# Mutating a nanobody against a stress-response A/B barrel protein

The target is the stress-response A/B barrel domain-containing protein from Pleosporomycetidae.

Target sequence: MPQIQRLTLFKIPDAADLDQALAAYAKLEANNQKDGKPYILQMKAYKLHEDERSQGYTLAARTVFASLDDMKYYDNDCPAHGELKATVKPLIKGGPPLVLYMDF

Starting nanobody, numbered sequentially along the chain: QVQLVESGGGLVQAGGSLRLSCAASGSIFSRRAFGWYRQAPGKQRELVAAISVSGITNYADSVKGRFTISRDNAKNTVYLQMNSLKPGDTAVYYCNLLNWGGEDDFDYWGQGTQVTVSS

Computed backbone of the complex, before any changes:
Amino acid sequence: MPQIQRLTLFKIPDAADLDQALAAYAKLEANNQKDGKPYILQMKAYKLHEDERSQGYTLAARTVFASLDDMKYYDNDCPAHGELKATVKPLIKGGPPLVLYMDF
Amino acid sequence: QVQLVESGGGLVQAGGSLRLSCAASGSIFSRRAFGWYRQAPGKQRELVAAISVSGITNYADSVKGRFTISRDNAKNTVYLQMNSLKPGDTAVYYCNLLNWGGEDDFDYWGQGTQVTVSS
């Protein structure tokens, strides 16, 4: 079964808020667990360069999962992702994040 | 998977207070982050307050300093204390797990609880 690569793009225009979101992703890396073990295979968040073709997106996060089931757990059950959402969702302006995933 | 029941809404005069409650399904409550959302007629549902698993809180600018989200893990309950209410706070209030979109995620939306603020 192929791994799942996920890209999540955010519109976070304030620079201090952007730093806060990056810190939240570092906490996600440290704290993600499924059945007592880390389960996110790769993860990193990046500030985006300013470009009109980026349509206002300012942050990209890349996460890799072993399966669609692990991505479902990430979305619905992962407490570390819940911490990240509570921190980051209020910082987003201009619409919800763009969530893309593909075989990897 | 999670069932959520909102209560505590009602009619209140501007400047008044209400406390909303959200009773959640038992065993997963302490592992999940929650939000209070509201939807006024003809508008999209918006997040007004969020609380993390560890109790960290965040608020929409329109309610900062007036609303307080809290949780009681022993009672599997999330609260929204609403003070200094304004007519613009009139909406149906919902609690739910945090999601990125509000309407596209796994849907555990309850009936909500109506809050009406009169002048």

Every structure and binding outcome described here comes from computational prediction, not measurement.

## V53R+L98Y

There is reason to expect that V53R+L98Y weakens binding. In the starting nanobody, our working design, CDR2 residue V53 rests against target P79 and E83, and CDR3 residue L98 against target K85 and A86. The mutant cannot be placed reliably on the target. Either larger side chain might crowd this helical surface, and neither mutation is kept.

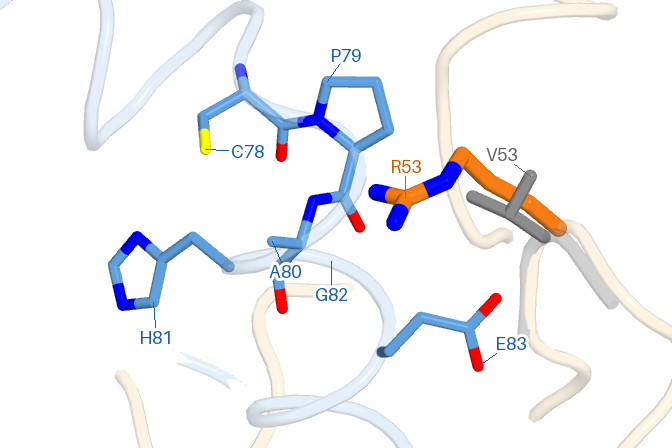
V53R laid onto the earlier pose, with the old side chain gray, the new one orange and target residues, including P79 and E83, blue. In every panel, a dashed line is a polar contact in that particular model; the discussion ignores those that don't recur across predictions.

## V53H+W100L

For V53H+W100L, the predicted result is parity with the working design, which stays. Binder H53 keeps valine's neighbors and hydrogen-bonds to target E83. In CDR3, leucine still reaches target F10, K85 and K89 but gives up tryptophan's contacts with L84, V88, I92 and P97. One mutation may offset the other, or both may matter little.

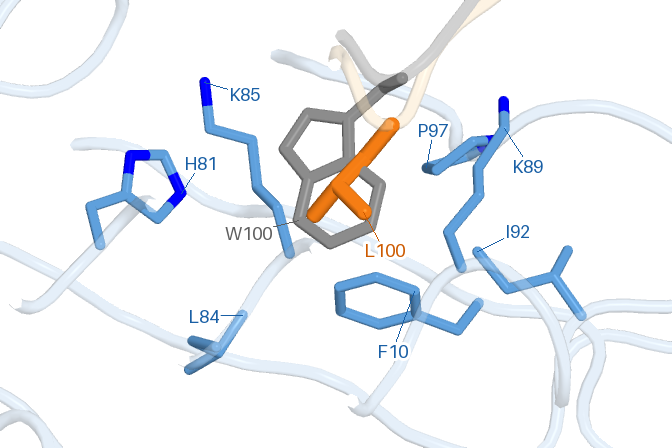
W100L among target residues including F10, K85, K89 and I92.

## A50G+F106Y

Bearing A50G+F106Y, the nanobody is predicted to bind less strongly, and the pair is dropped. Glycine removes the CDR2 methyl group that meets target A86, while tyrosine adds a hydroxyl at a CDR3 position with no stable target contact. Lost packing is a plausible cause, but the mutant has no trustworthy bound structure to check.

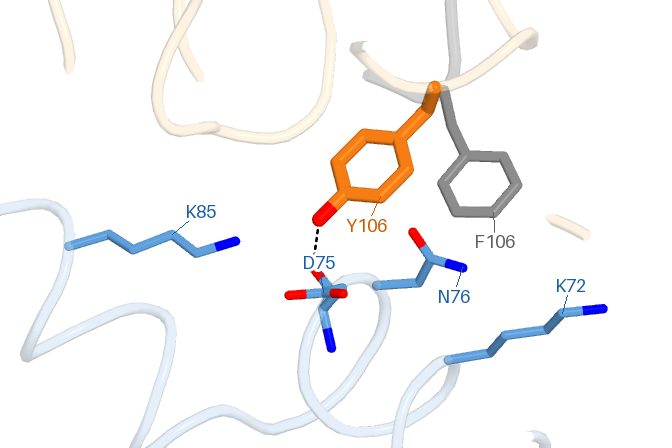
F106Y with target K72, D75, N76 and K85.

## L98F+G102P

Mutant L98F+G102P behaves in the modelling as a poorer binder and is set aside. Its placement is uncertain. Phenylalanine may fit badly where leucine meets target K85 and A86. Binder G102 has no lasting target contact, but proline there could restrict the shape of CDR3.

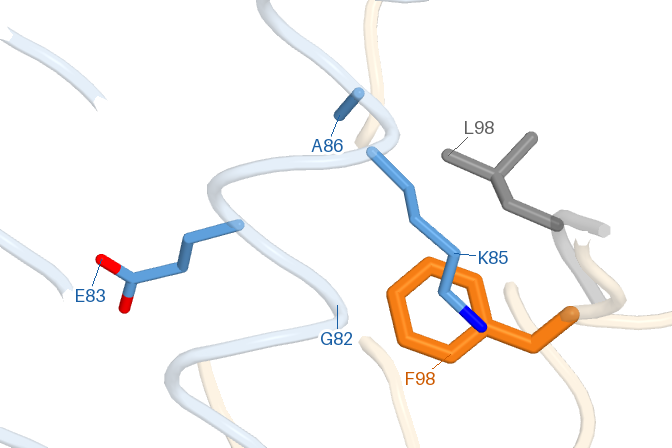
L98F beside target G82, E83, K85 and A86.

## L98S

After L98S alone, the nanobody is expected to bind more loosely, so leucine stays. No convincing complex emerges, and small, polar serine probably cannot replace leucine's packing against target K85 and A86. The site may want a medium-sized hydrophobic residue, although both aromatic replacements came with a second mutation.

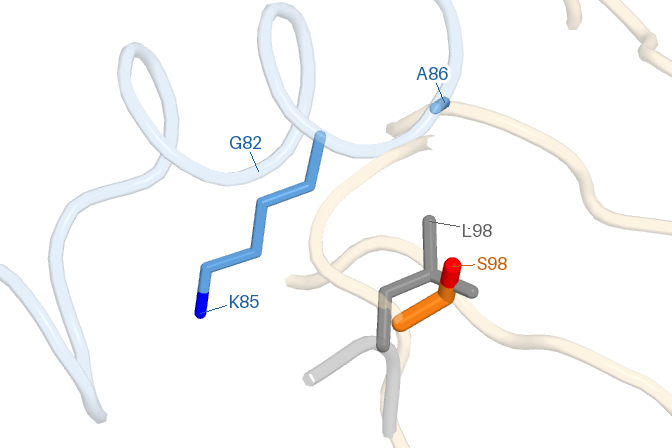
L98S laid onto the earlier pose, beside target G82, K85 and A86.

## R32F+F106K

The affinity of R32F+F106K is estimated to be lower than that of the working design, which is retained. In CDR1, R32 hydrogen-bonds to the backbone of target N76, something a phenylalanine side chain cannot do. The mutant's orientation is unresolved, and the new charge at binder position 106 could also contribute.

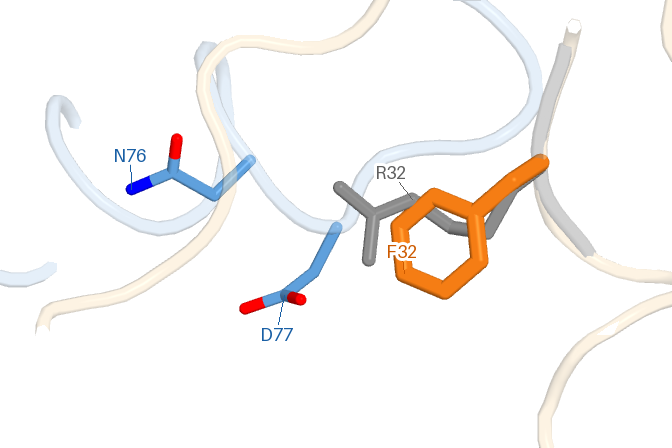
R32F laid onto the earlier pose, near target N76 and D77.

## F106P

There is reason to expect that F106P makes binding neither stronger nor weaker, and it is not adopted. Neither residue holds a consistent target contact, which may explain why CDR3 tolerates losing the aromatic ring.

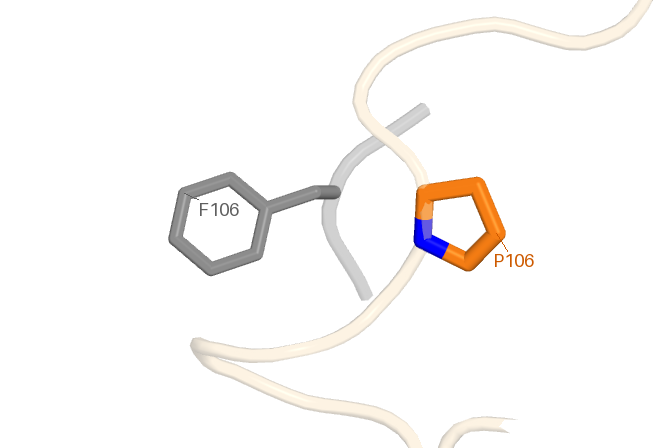
F106P, with the old binder laid onto the new pose.

## F106L

For F106L, computed binding is level with the working design, so F106 remains. Leucine also finds no regular partner on the target. This tolerance casts suspicion on A50G and R32F in the earlier pairs, though tyrosine and lysine have not been tested alone here.

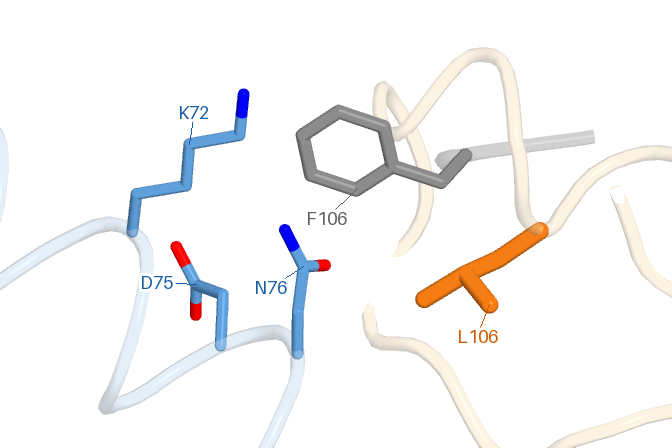
F106L with target K72, D75 and N76.

## S52G+I56L

Bearing S52G+I56L, the nanobody is predicted to bind far more strongly, and this becomes the working design. In CDR2, S52 packs against and hydrogen-bonds to target E83, whereas glycine only grazes E83 and A86. Binder residue 56 brushes target E83 before, and E83 and T87 after. These contacts do not explain the gain. Glycine might let the loop settle more comfortably, but neither mutation can be credited alone.

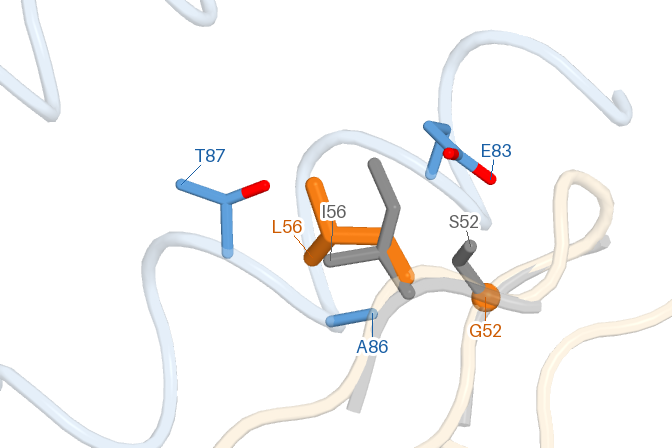
S52G+I56L beside target E83, A86 and T87.

## G102R

Mutant G102R behaves as an improved binder in the prediction and is carried forward. Where glycine had no stable partner, arginine lies against P96 in a target loop. Neighboring binder E103 leaves the like charge of target D75 and forms a salt bridge with target K89, while binder L56 settles against target T87. The benefit may therefore combine packing with better charge pairing.

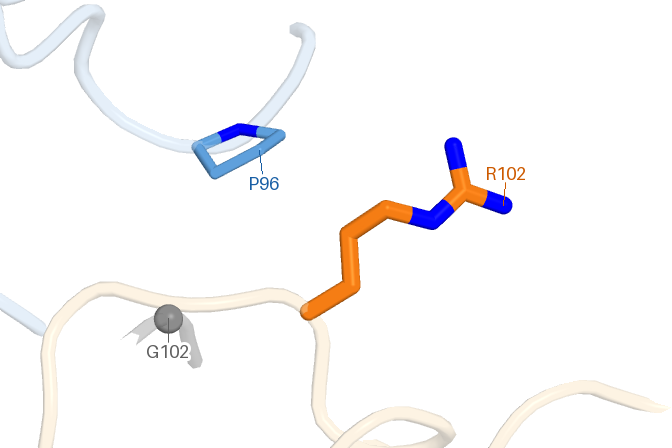
G102R near target P96, with the old binder laid onto the new pose.

## G52N+Y59W

After G52N+Y59W, both in CDR2, the nanobody is expected to bind far more loosely, and the pair is discarded. The nanobody shifts: N52 hydrogen-bonds to the backbone of target D77, and W59 loses tyrosine's light touch on target P90. Framework Y37 and L47 gain contacts, but binder R32 loses its hydrogen bond to target N76 and a salt bridge with D77, and binder A33 leaves target G82. Asparagine may be too large for the original arrangement, though tryptophan could share the blame.

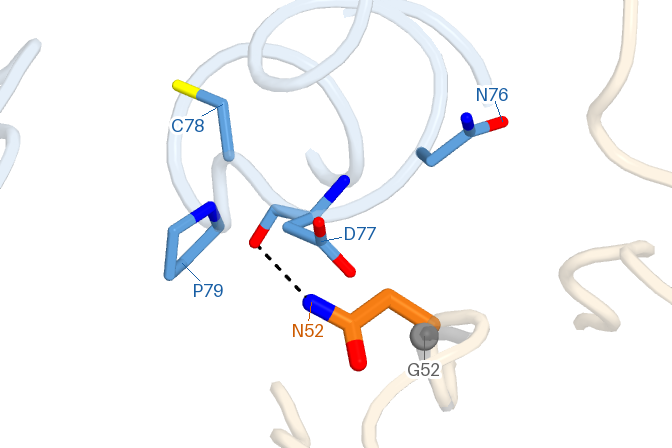
G52N near target N76 and D77, with the old binder laid onto the new pose.

## G101Y+F106P

The affinity of G101Y+F106P is estimated to be below that of the working design, so neither mutation is kept. In CDR3, G101 only skims target K89 and P96, whereas tyrosine packs against P97 and V99. Meanwhile, binder residue 106 loses a faint contact with target K89, and binder L56 loses its packing against T87. Since F106P was neutral earlier, tyrosine is the likelier cause despite its added contacts.

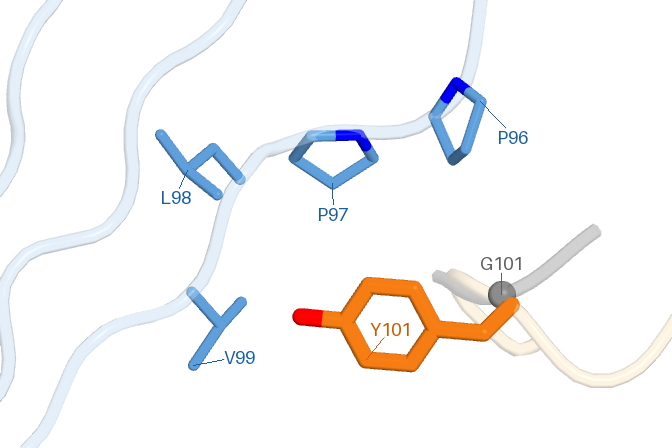
G101Y beside target P96, P97 and V99.

## A50M+S54G

There is reason to expect that A50M+S54G makes binding much weaker, and the working design stands. In CDR2, residue 50 moves from target A86 and P90 to G82, while residue 54 trades hydrogen bonding with target E83 for a backbone bond to D77. The nanobody shifts, again breaking the contacts of its R32 and A33. Methionine's bulk, the missing serine hydroxyl or both could be responsible.

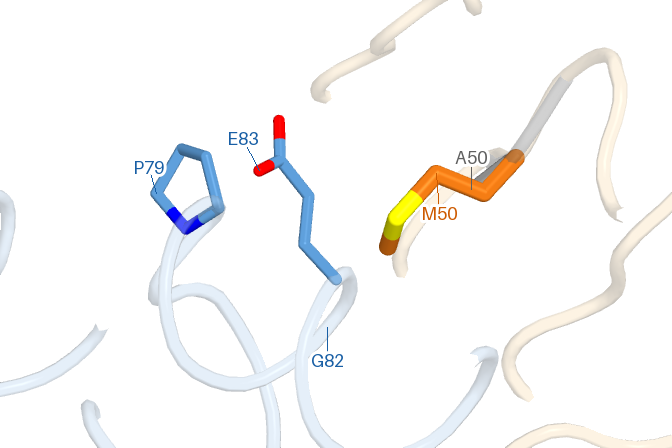
A50M near target P79, G82 and E83, with the old binder laid onto the new pose.

## V53P+G101S

For V53P+G101S, the predicted result is a gain over the working design, and both mutations are adopted. Binder P53 gives up valine's backbone hydrogen bond to target E83 but extends its packing from P79 to G82 and E83. Binder S101 gains a backbone hydrogen bond to target K89. Proline's compact ring may suit the shallow surface at G82, but the two contributions cannot be separated.

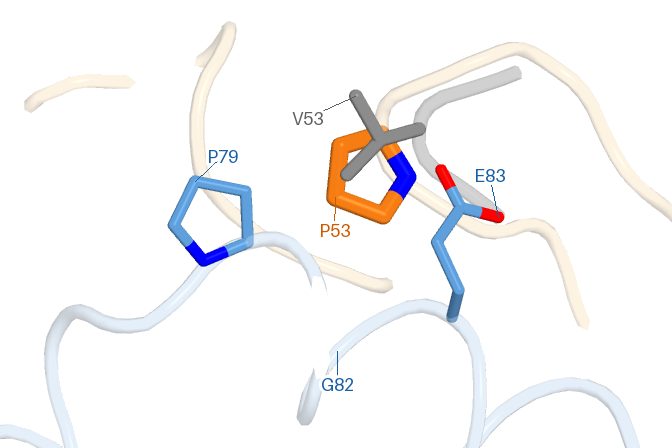
V53P beside target P79, G82 and E83.

## R31L+L56I

Bearing R31L+L56I, the nanobody is modelled as binding more strongly and becomes the working design. In CDR1, leucine keeps arginine's contact with target P79, offering a nonpolar partner to that ring. The restored binder I56 packs against target E83, where leucine made only glancing contacts, and binder N58 gains packing against T87. Either mutation could supply the benefit.

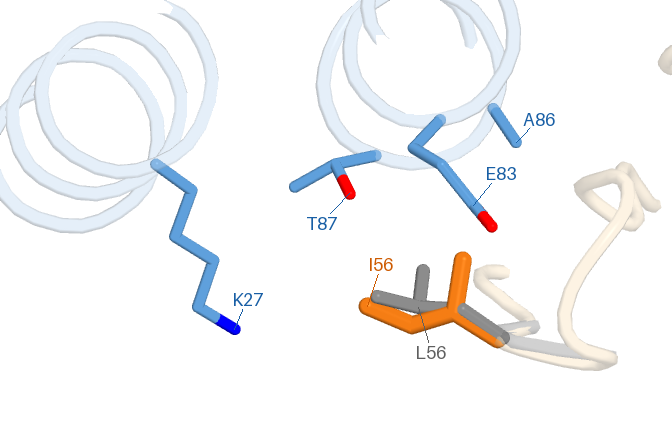
L56I with target K27, E83, A86 and T87.

## R32P+N58T

Mutant R32P+N58T behaves in the prediction as a severely compromised binder and is dropped. Proline loses both arginine's hydrogen bond to target N76 and its salt bridge with D77. In CDR2, T58 preserves packing against target T87 and P90, while its hydrogen bond moves from the backbone of T87 to that of A86. The CDR1 loss looks the likelier cause.

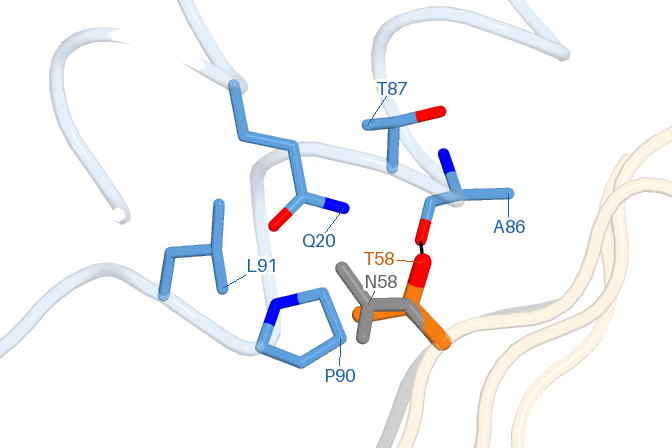
N58T among target residues including A86, T87 and P90.

## R32N+N99G

After R32N+N99G, binding is expected to be looser, so the working design is unchanged. Short, neutral N32 scarcely reaches target N76 and cannot form the salt bridge with D77. In CDR3, G99 retains the backbone hydrogen bond to target K89. This again suggests that arginine matters, although glycine's flexibility could also carry a cost.

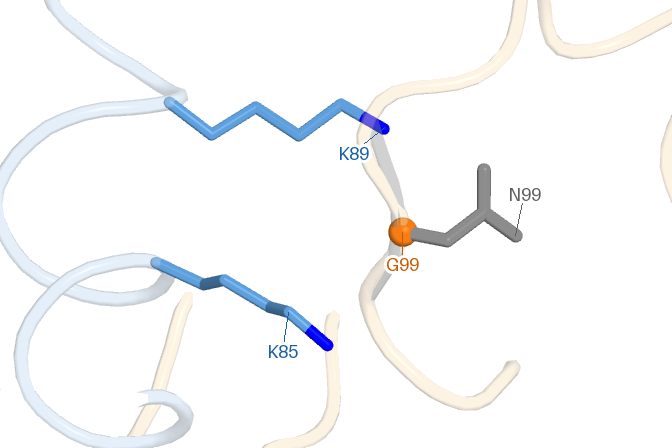
N99G beside target K85 and K89.

## What this target wants from a binder

The best design overall carries R31L+S52G+V53P+G101S+G102R. It has a confidently modelled interface and is predicted to bind far better than the starting nanobody.

Final sequence: QVQLVESGGGLVQAGGSLRLSCAASGSIFSLRAFGWYRQAPGKQRELVAAIGPSGITNYADSVKGRFTISRDNAKNTVYLQMNSLKPGDTAVYYCNLLNWSREDDFDYWGQGTQVTVSS

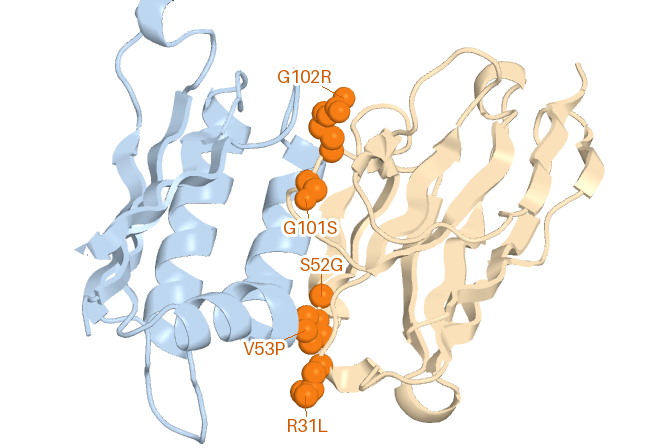
The final complex, with the target pale blue, the binder pale orange and side chains that differ from the start as orange spheres.

The predictions favor a binder that fits closely along the target's helical surface from N76 to P90. Its polar anchors are R32, long and positive, for target N76 and D77; S54 and N58, hydrogen-bonding to target E83 and T87; and acidic E103 for target K89.

Between these, the favored design has small side chains at binder positions 33, 50 and 52, compact proline at 53, and aliphatic residues at 31, 56 and 98. Binder S101 bonds through its backbone to target K89, and R102 reaches target P96. Binder W100 fills a largely hydrophobic site around target F10, L84 and I92, though leucine is tolerated alongside V53H.

The predictions argue against serine at binder position 98. Less certainly, because the mutations came in pairs, they also discourage replacing R32, enlarging residues 50 or 52, and placing aromatic rings at 98 or 101.